# A nanobody against a phage terminase small subunit

The target, a terminase small subunit from unclassified Caudoviricetes (possibly just one domain), is: MKIHSTVENARKRRATYAKRMHDLVAAASSEGVLKTGVRIYEQMAETRWKIDAIDYVLAGFEDGVDAGAFLAVLAGVRRDLIAKGAHPTGGMRAEPDAYWHELGKMERDMQLAEKEAQNTLRKEQVSESLRG

The starting nanobody is: QVQLVESGGGLVQAGGSLRLSCAASGFPFGNTYKYWYRQAPGKEREWVAAIPWYGKMGRYADSVKGRFTISRDNAKNTVYLQMNSLKPEDTAVYYCNVRSIQLWGFYSGYWGQGTQVTVSA

The two are predicted to dock like this:
């Protein structure tokens, strides 16, 4: 059973993050380093981590995906992060929570979508039995 | 300034092997996600493999799983694609793509120029 909503929701978030990144870069360029401060560069790094999480997990997926396959990818990503003992850093201070939170959003969204699809199938099966 | 240069392509007979390299310069390579894509004539570019900065193992498209291996050498700023048991359908231009965390850049990632792989029957 292919679940489309989770992939589309993640792509919508990515589009929002891409726009946020564009706006942050424009603000940094127009105001210069003296007005921008370290905070805007930290926001840029945080936004990049979220985009990277979506891009890595969605690589190779089309418009929909089997829930089991999707959750297996997320579990693998989490396992590799834990085994590495790593938090993403790119030369500027970046909160690793942004990456972990985005993985969590995708996982929770898929789990909810899978549960709803199962509930729909049960309701259809009950309705068919009553007709029958 | 920022450069990605693919190499290692060529003509090979079916069943053979090639190792592609993508050498990077001008940005912090170690904290990036590395991807390989390919594009056959008349087809859309398709994802082949990816490796995150934090892991030793990558993810692969089903069509290449078990035959291709992505790896990296951060000391050399290089990502590799080892391609074994090559088939004629692997014929394509192969591109590396690196997602950079450059705080002053206008790009979300960088692409190389591509390297041709041709697999003859």
């Amino acid at each position: 059973m292919k679940i489309h909503s989770t992939v589309e929701n993640a792509r919508k978030r990515r589009a929002t993050y891409a726009k946020r990144m564009h706006d942050l870069v424009a603000a940094a360029s127009s105001e210069g380093v003296l007005k921008t401060g370290v905070r805007i560069y930290e926001q840029m790094a945080e936004t990049r981590w979220k985009i990277d999480a979506i891009d890595y997990v969605l690589a190779g997926f089309e418009d929909g995906v089997d829930a089991g396959a999707f959750l297996a990818v997320l579990a693998g990503v989490r396992r590799d992060l834990i085994a590495k003992g790593a938090h993403p850093t790119g030369g500027m201070r970046a909160e690793p929570d942004a990456y972990w939170h985005e993985l969590g959003k995708m996982e929770r969204d898929m789990q909810l979508a899978e549960k709803e699809a199962q509930n729909t199938l049960r309701k259809e099966q009950v309705s068919e039995s009553l007709r029958g | 300034q920022v450069q990605l240069v693919e190499s290692g392509g060529g003509l090979v007979q079916a069943g053979g092997s090639l190792r592609l390299s993508c050498a990077a310069s001008g940005f912090p390579f170690g904290n990036t996600y590395k991807y390989w894509y390919r594009q056959a004539p008349g087809k859309e570019r398709e994802w082949v493999a990816a490796i995150p900065w934090y892991g030793k193992m990558g993810r692969y498209a089903d069509s290449v799983k078990g035959r291709f291996t992505i790896s990296r050498d951060n000391a050399k700023n290089t990502v590799y694609l080892q391609m074994n048991s090559l088939k004629p359908e692997d014929t394509a231009v192969y591109y590396c793509n690196v997602r950079s965390i450059q705080l002053w850049g206008f790009y979300s990632g960088y692409w190389g120029q591509g390297t041709q792989v041709t697999v003859s029957a």

The site is largely helical. Target Tyr56 lies among the binder's Tyr33, Ala50, Pro52 and Arg59, while framework Trp47 covers the loop residues Ala59 and Gly60 of the target. Binder CDR2 also reaches target Trp49 and Leu81, and CDR3 meets Arg48 and Asp55. Numbering runs sequentially along each chain, not by an antibody scheme.

Every structure and outcome here is computed, and none is measured. Each step mutates the best design so far and is compared with it.

## The CDR2 and CDR3 loops

What does Arg59Thr + Ser100Thr do, with one mutation in each loop?

Prediction: affinity falls sharply, and no reliable pose emerges. Binder Arg59 hydrogen-bonds to the backbone of target Tyr56 and Ala59 and lies against Tyr56 and Val73, whereas binder Ser100 has no stable contact. Threonine is probably too short to replace the arginine, though neither mutation is tested alone.

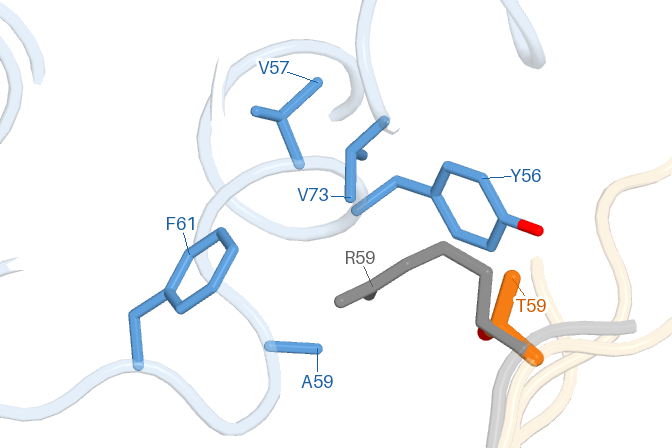
Arg59Thr overlaid on the earlier pose, with the old side chain gray, the new one orange, and target residues including Tyr56, Ala59 and Val73 blue. In every panel, a dashed line is a polar contact in that particular model; the text goes by what most predictions agree on, which may be fewer bonds.

How does Gly105Leu, in CDR3, fare?

Prediction: binding is essentially unchanged, and the starting design stays. The glycine has no lasting contact, and leucine only grazes target Val25 and Met44. Binder Trp53 gains target Glu95 while binder Ile101 loses Arg48, so the changes may cancel.

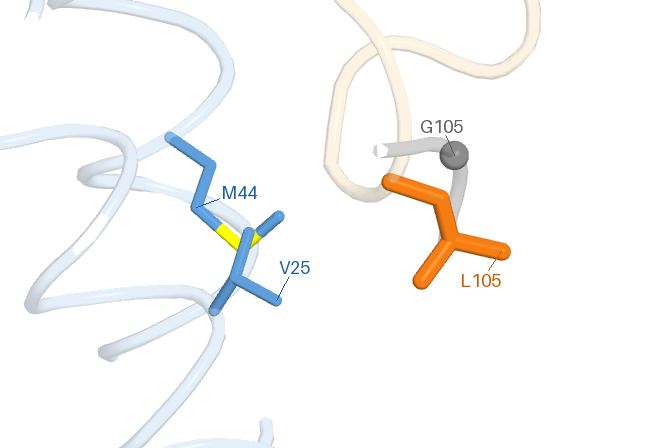
Gly105Leu with target Val25 and Met44.

What about Gly58Tyr + Phe106Glu, in CDR2 and CDR3 respectively?

Prediction: the pair comes out ahead and is carried forward. Binder position 58 only brushes target Tyr56, before and after. Position 106, previously unengaged, gains a backbone hydrogen bond to target Arg48. Binder Lys56 and Met57 add backbone bonds to target Asp80 and Tyr56, and Trp53 reaches Lys84. Binder Tyr54 loses its bond to target Tyr99, and Ile101 leaves Arg48. The gain may reflect resettled loops and cannot be assigned to either mutation.

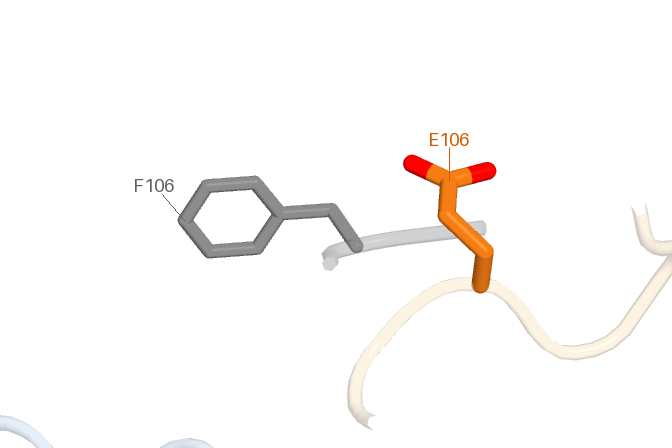
Phe106Glu, with the old binder overlaid on the new pose and no target residue near enough to draw.

## Along CDR2

What follows from Ala50Arg + Ile51Trp, at the start of CDR2?

Prediction: the complex is severely destabilized, with no dependable pose. Binder Ala50 sits against target Tyr56 and forms a backbone hydrogen bond with it, while Ile51 hardly touches it. Two larger side chains plausibly crowd this snug spot or distort the loop.

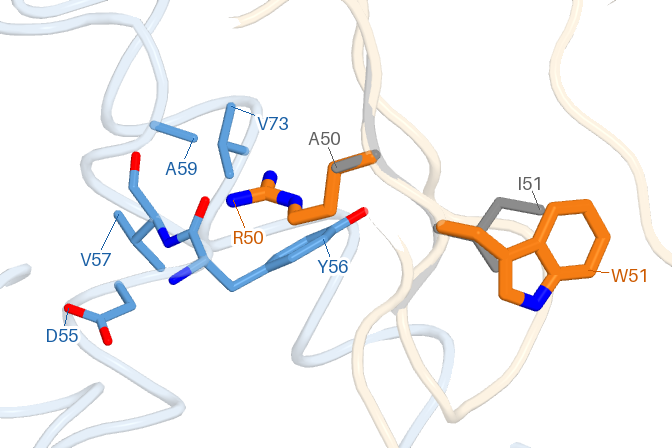
Ala50Arg + Ile51Trp overlaid on the earlier pose, near target Asp55, Tyr56, Val57, Ala59 and Val73.

How does Trp53Ile, an exchange of hydrophobic side chains, compare?

Prediction: affinity falls, and tryptophan stays. Its broad ring spans target Trp49, Lys84 and Glu95, but isoleucine holds no consistent contact. Binder Tyr35 also loses its bond to the backbone of target Tyr56. Hydrophobicity without reach seems insufficient here.

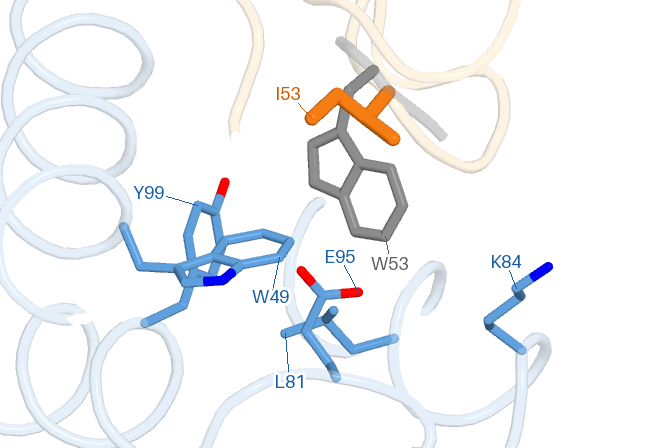
Trp53Ile with target Trp49, Leu81, Lys84, Glu95 and Tyr99.

What happens with Gly55Lys + Lys56Tyr?

Prediction: this variant falls far behind and cannot be placed with confidence. Binder Gly55 skims target Asp80, and binder Lys56 makes a backbone hydrogen bond with it. Glycine may permit a turn that lysine resists, or the lost charge at 56 may matter.

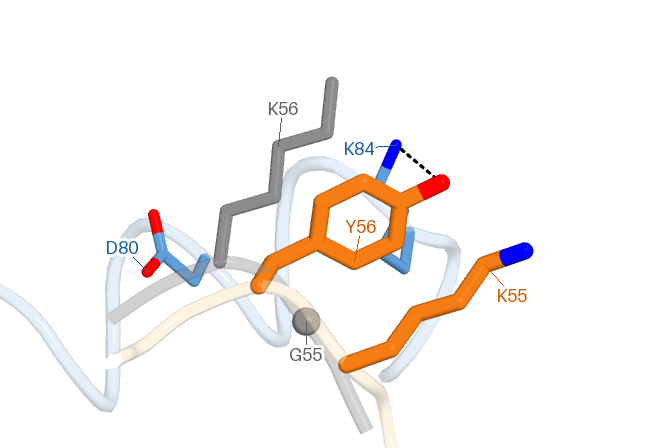
Gly55Lys + Lys56Tyr with target Asp80 and Lys84.

And Pro52Thr + Leu103Ile, which also involves CDR3?

Prediction: binding is badly impaired, and the pose becomes uncertain. Binder Pro52 rests on target Tyr56, and Leu103 has a backbone hydrogen bond to target Arg48. Either region could be disturbed.

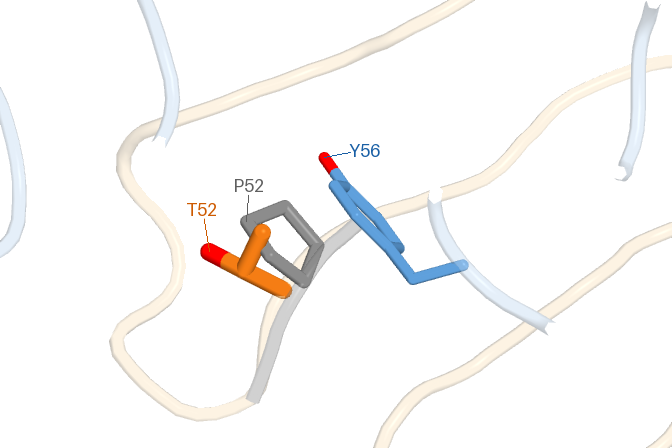
Pro52Thr with target Tyr56.

What does Pro52Thr do alone?

Prediction: affinity again drops steeply, with no trustworthy pose. This mutation therefore suffices for the loss without Leu103Ile. Proline probably both stiffens CDR2 and offers a nonpolar ring to target Tyr56, roles that threonine fills poorly.

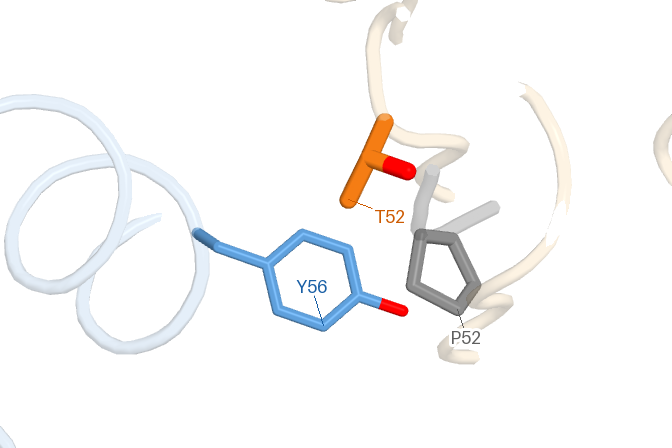
The single mutation Pro52Thr beside target Tyr56.

Where does Pro52Gly + Arg59Glu land?

Prediction: far behind, without a convincing pose. Glycine removes the ring that meets target Tyr56. Glutamate cannot donate Arg59's hydrogen bonds to the target backbone, and has less length to lay across Tyr56, Ala59, Phe61 and Val73. Both losses are plausible causes.

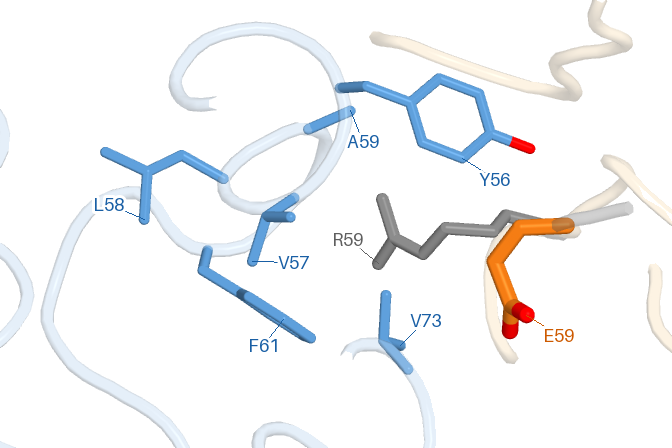
Arg59Glu overlaid on the earlier pose, near target Tyr56, Ala59, Phe61 and Val73.

What is the effect of Trp53Arg?

Prediction: it strongly destabilizes the complex, leaving no clear binding mode. Arginine is long but lacks the wide aromatic face that meets target Trp49, Lys84 and Glu95, and it would bring positive charge near Lys84. Together with the isoleucine result, this suggests a need for a large ring.

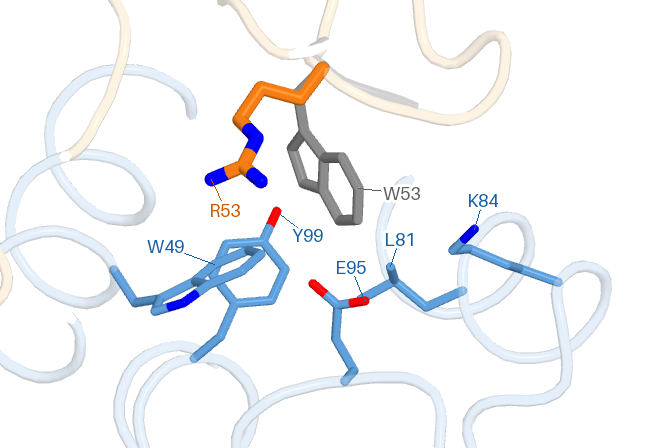
Trp53Arg overlaid on the earlier pose, near target Trp49, Lys84 and Glu95.

## CDR3 and its neighboring loops

Does Arg99Lys, in CDR3, make a difference?

Prediction: affinity holds about level, and arginine is retained. Both side chains form a salt bridge with target Asp55 and sit near the like charge of target Arg14. Binder Trp53 and Tyr54 lose their packing on Lys84 and Asp80, respectively, at little apparent cost. Position 99 seems to accept either positive group.

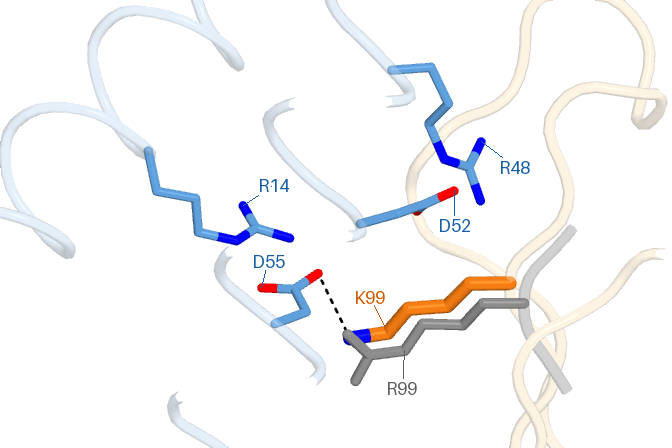
Arg99Lys with target Arg14, Arg48, Asp52 and Asp55.

How does Tyr35Ser + Tyr107Ile, in CDR1 and CDR3, turn out?

Prediction: binding is greatly impaired, and no pose is well supported. Binder Tyr35 packs against target Tyr56 and hydrogen-bonds to its backbone, a reach serine probably lacks. Binder Tyr107 lies on target Met21 and bonds to the His22 backbone, but isoleucine has no hydroxyl to offer. Their shares of the loss are unknown.

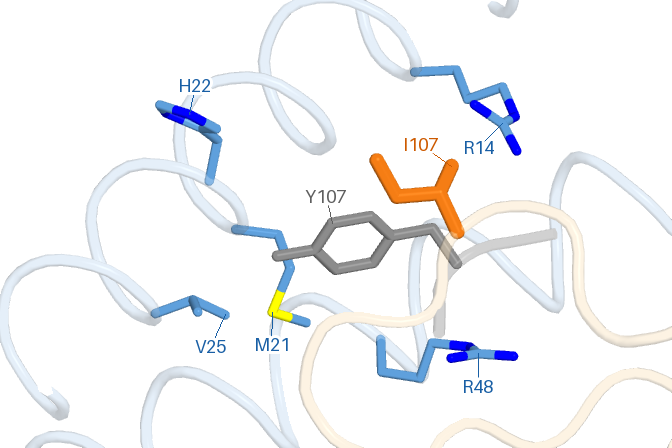
Tyr107Ile overlaid on the earlier pose, near target Arg14, Met21, His22, Val25 and Arg48.

What comes of Tyr54Ser + Ser100Val?

Prediction: affinity falls a long way, and the binder's placement is unresolved. Binder Tyr54 covers target Asp80 and Lys84, and Ser100 makes a backbone hydrogen bond to target Arg48. Serine gives up the ring, while branched valine may restrict CDR3. Either could be responsible.

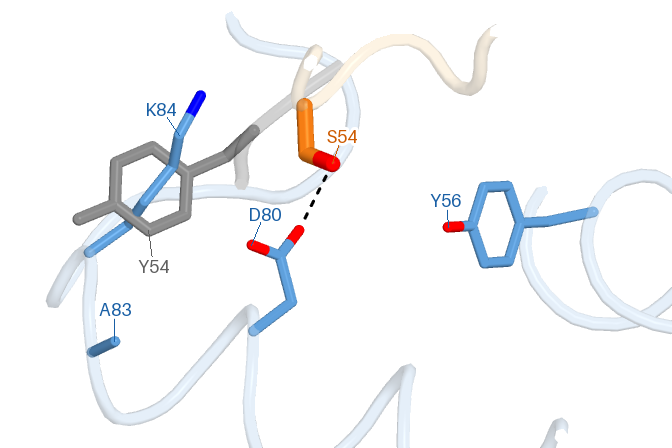
Tyr54Ser with target Tyr56, Asp80, Ala83 and Lys84.

What does Ser100Gly do?

Prediction: it improves binding, and this becomes the best design so far. Position 100 trades its backbone bond to target Arg48 for light contact with Arg48 and Asp52. However, binder Gln102 gains a backbone bond to Arg48, and Leu103 settles on target Ala45. Glycine may give CDR3 freedom to fit, consistent with the poor showing of the pairs containing threonine or valine here.

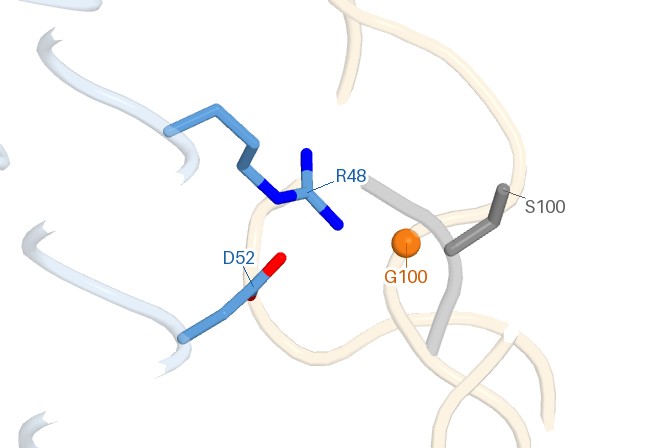
Ser100Gly with target Arg48 and Asp52.

What about Tyr54Phe + Tyr107Asn?

Prediction: affinity rises, and both mutations are kept. Binder Phe54 retains target Asp80 and Lys84 and adds nonpolar Leu81. Binder Tyr107 makes only glancing contacts by this stage, whereas Asn107 packs on target Ala18 and Met21, hydrogen-bonds to Arg48 and the Ala18 backbone, and forms a backbone bond with Arg14. Binder Arg99 now also packs on Asp55, while Gln102 loses its Arg48 bond. A compact amide appears to suit this polar patch, although neither mutation is isolated.

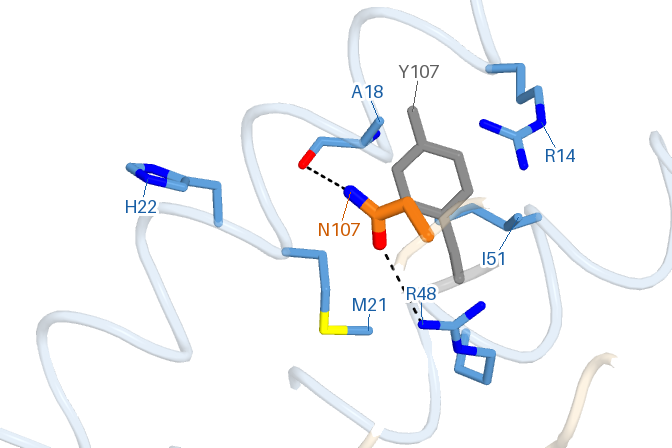
Tyr107Asn with target Arg14, Ala18, Met21, His22, Arg48 and Ile51.

How does Gln102Gly, also in CDR3, fare?

Prediction: it comes out far behind and is dropped. Binder Gln102 only brushes target Arg48, and glycine has no persistent contact. So small a change in contacts does not explain so large a loss.

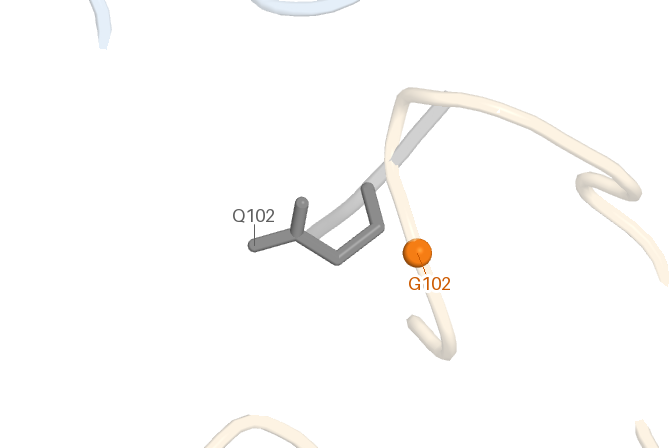
Gln102Gly, with no target residue close enough to draw.

## The whole interface

The best design overall carries Tyr54Phe + Gly58Tyr + Ser100Gly + Phe106Glu + Tyr107Asn. It is predicted to bind far better than the start, with a confidently modelled interface.

Its sequence is: QVQLVESGGGLVQAGGSLRLSCAASGFPFGNTYKYWYRQAPGKEREWVAAIPWFGKMYRYADSVKGRFTISRDNAKNTVYLQMNSLKPEDTAVYYCNVRGIQLWGENSGYWGQGTQVTVSA

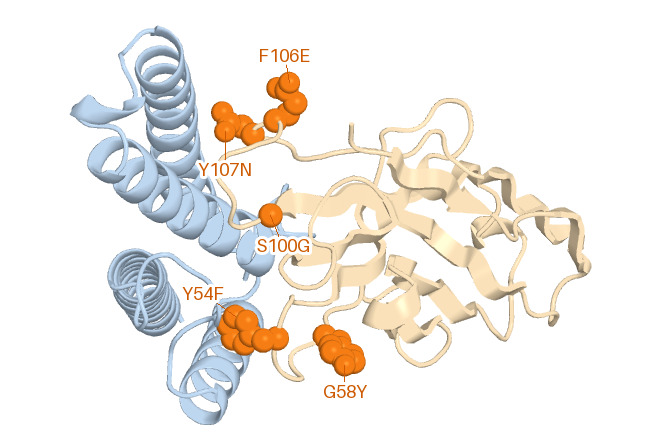
The final complex, with the target pale blue, the binder pale orange and the changed side chains as orange spheres.

The predictions favor enclosing target Tyr56 with binder Tyr33, Tyr35, small Ala50, rigid Pro52 and long, hydrogen-bonding Arg59. They favor aromatic rings at binder 53 and 54: tryptophan against target Trp49, and phenylalanine against Asp80, Leu81 and Lys84. In CDR3, they favor a positive charge at 99 for target Asp55, glycine at 100 beside Arg48, and asparagine at 107 among Arg14, Ala18, Met21 and Arg48.

They argue against replacing binder Pro52 or Trp53, and against glycine at 102. With less certainty, since these mutations come only in pairs, they also disfavor bulk at 50 and 51, changing Gly55 and Lys56, shortening 35, 54 or 59, and branched side chains at 100.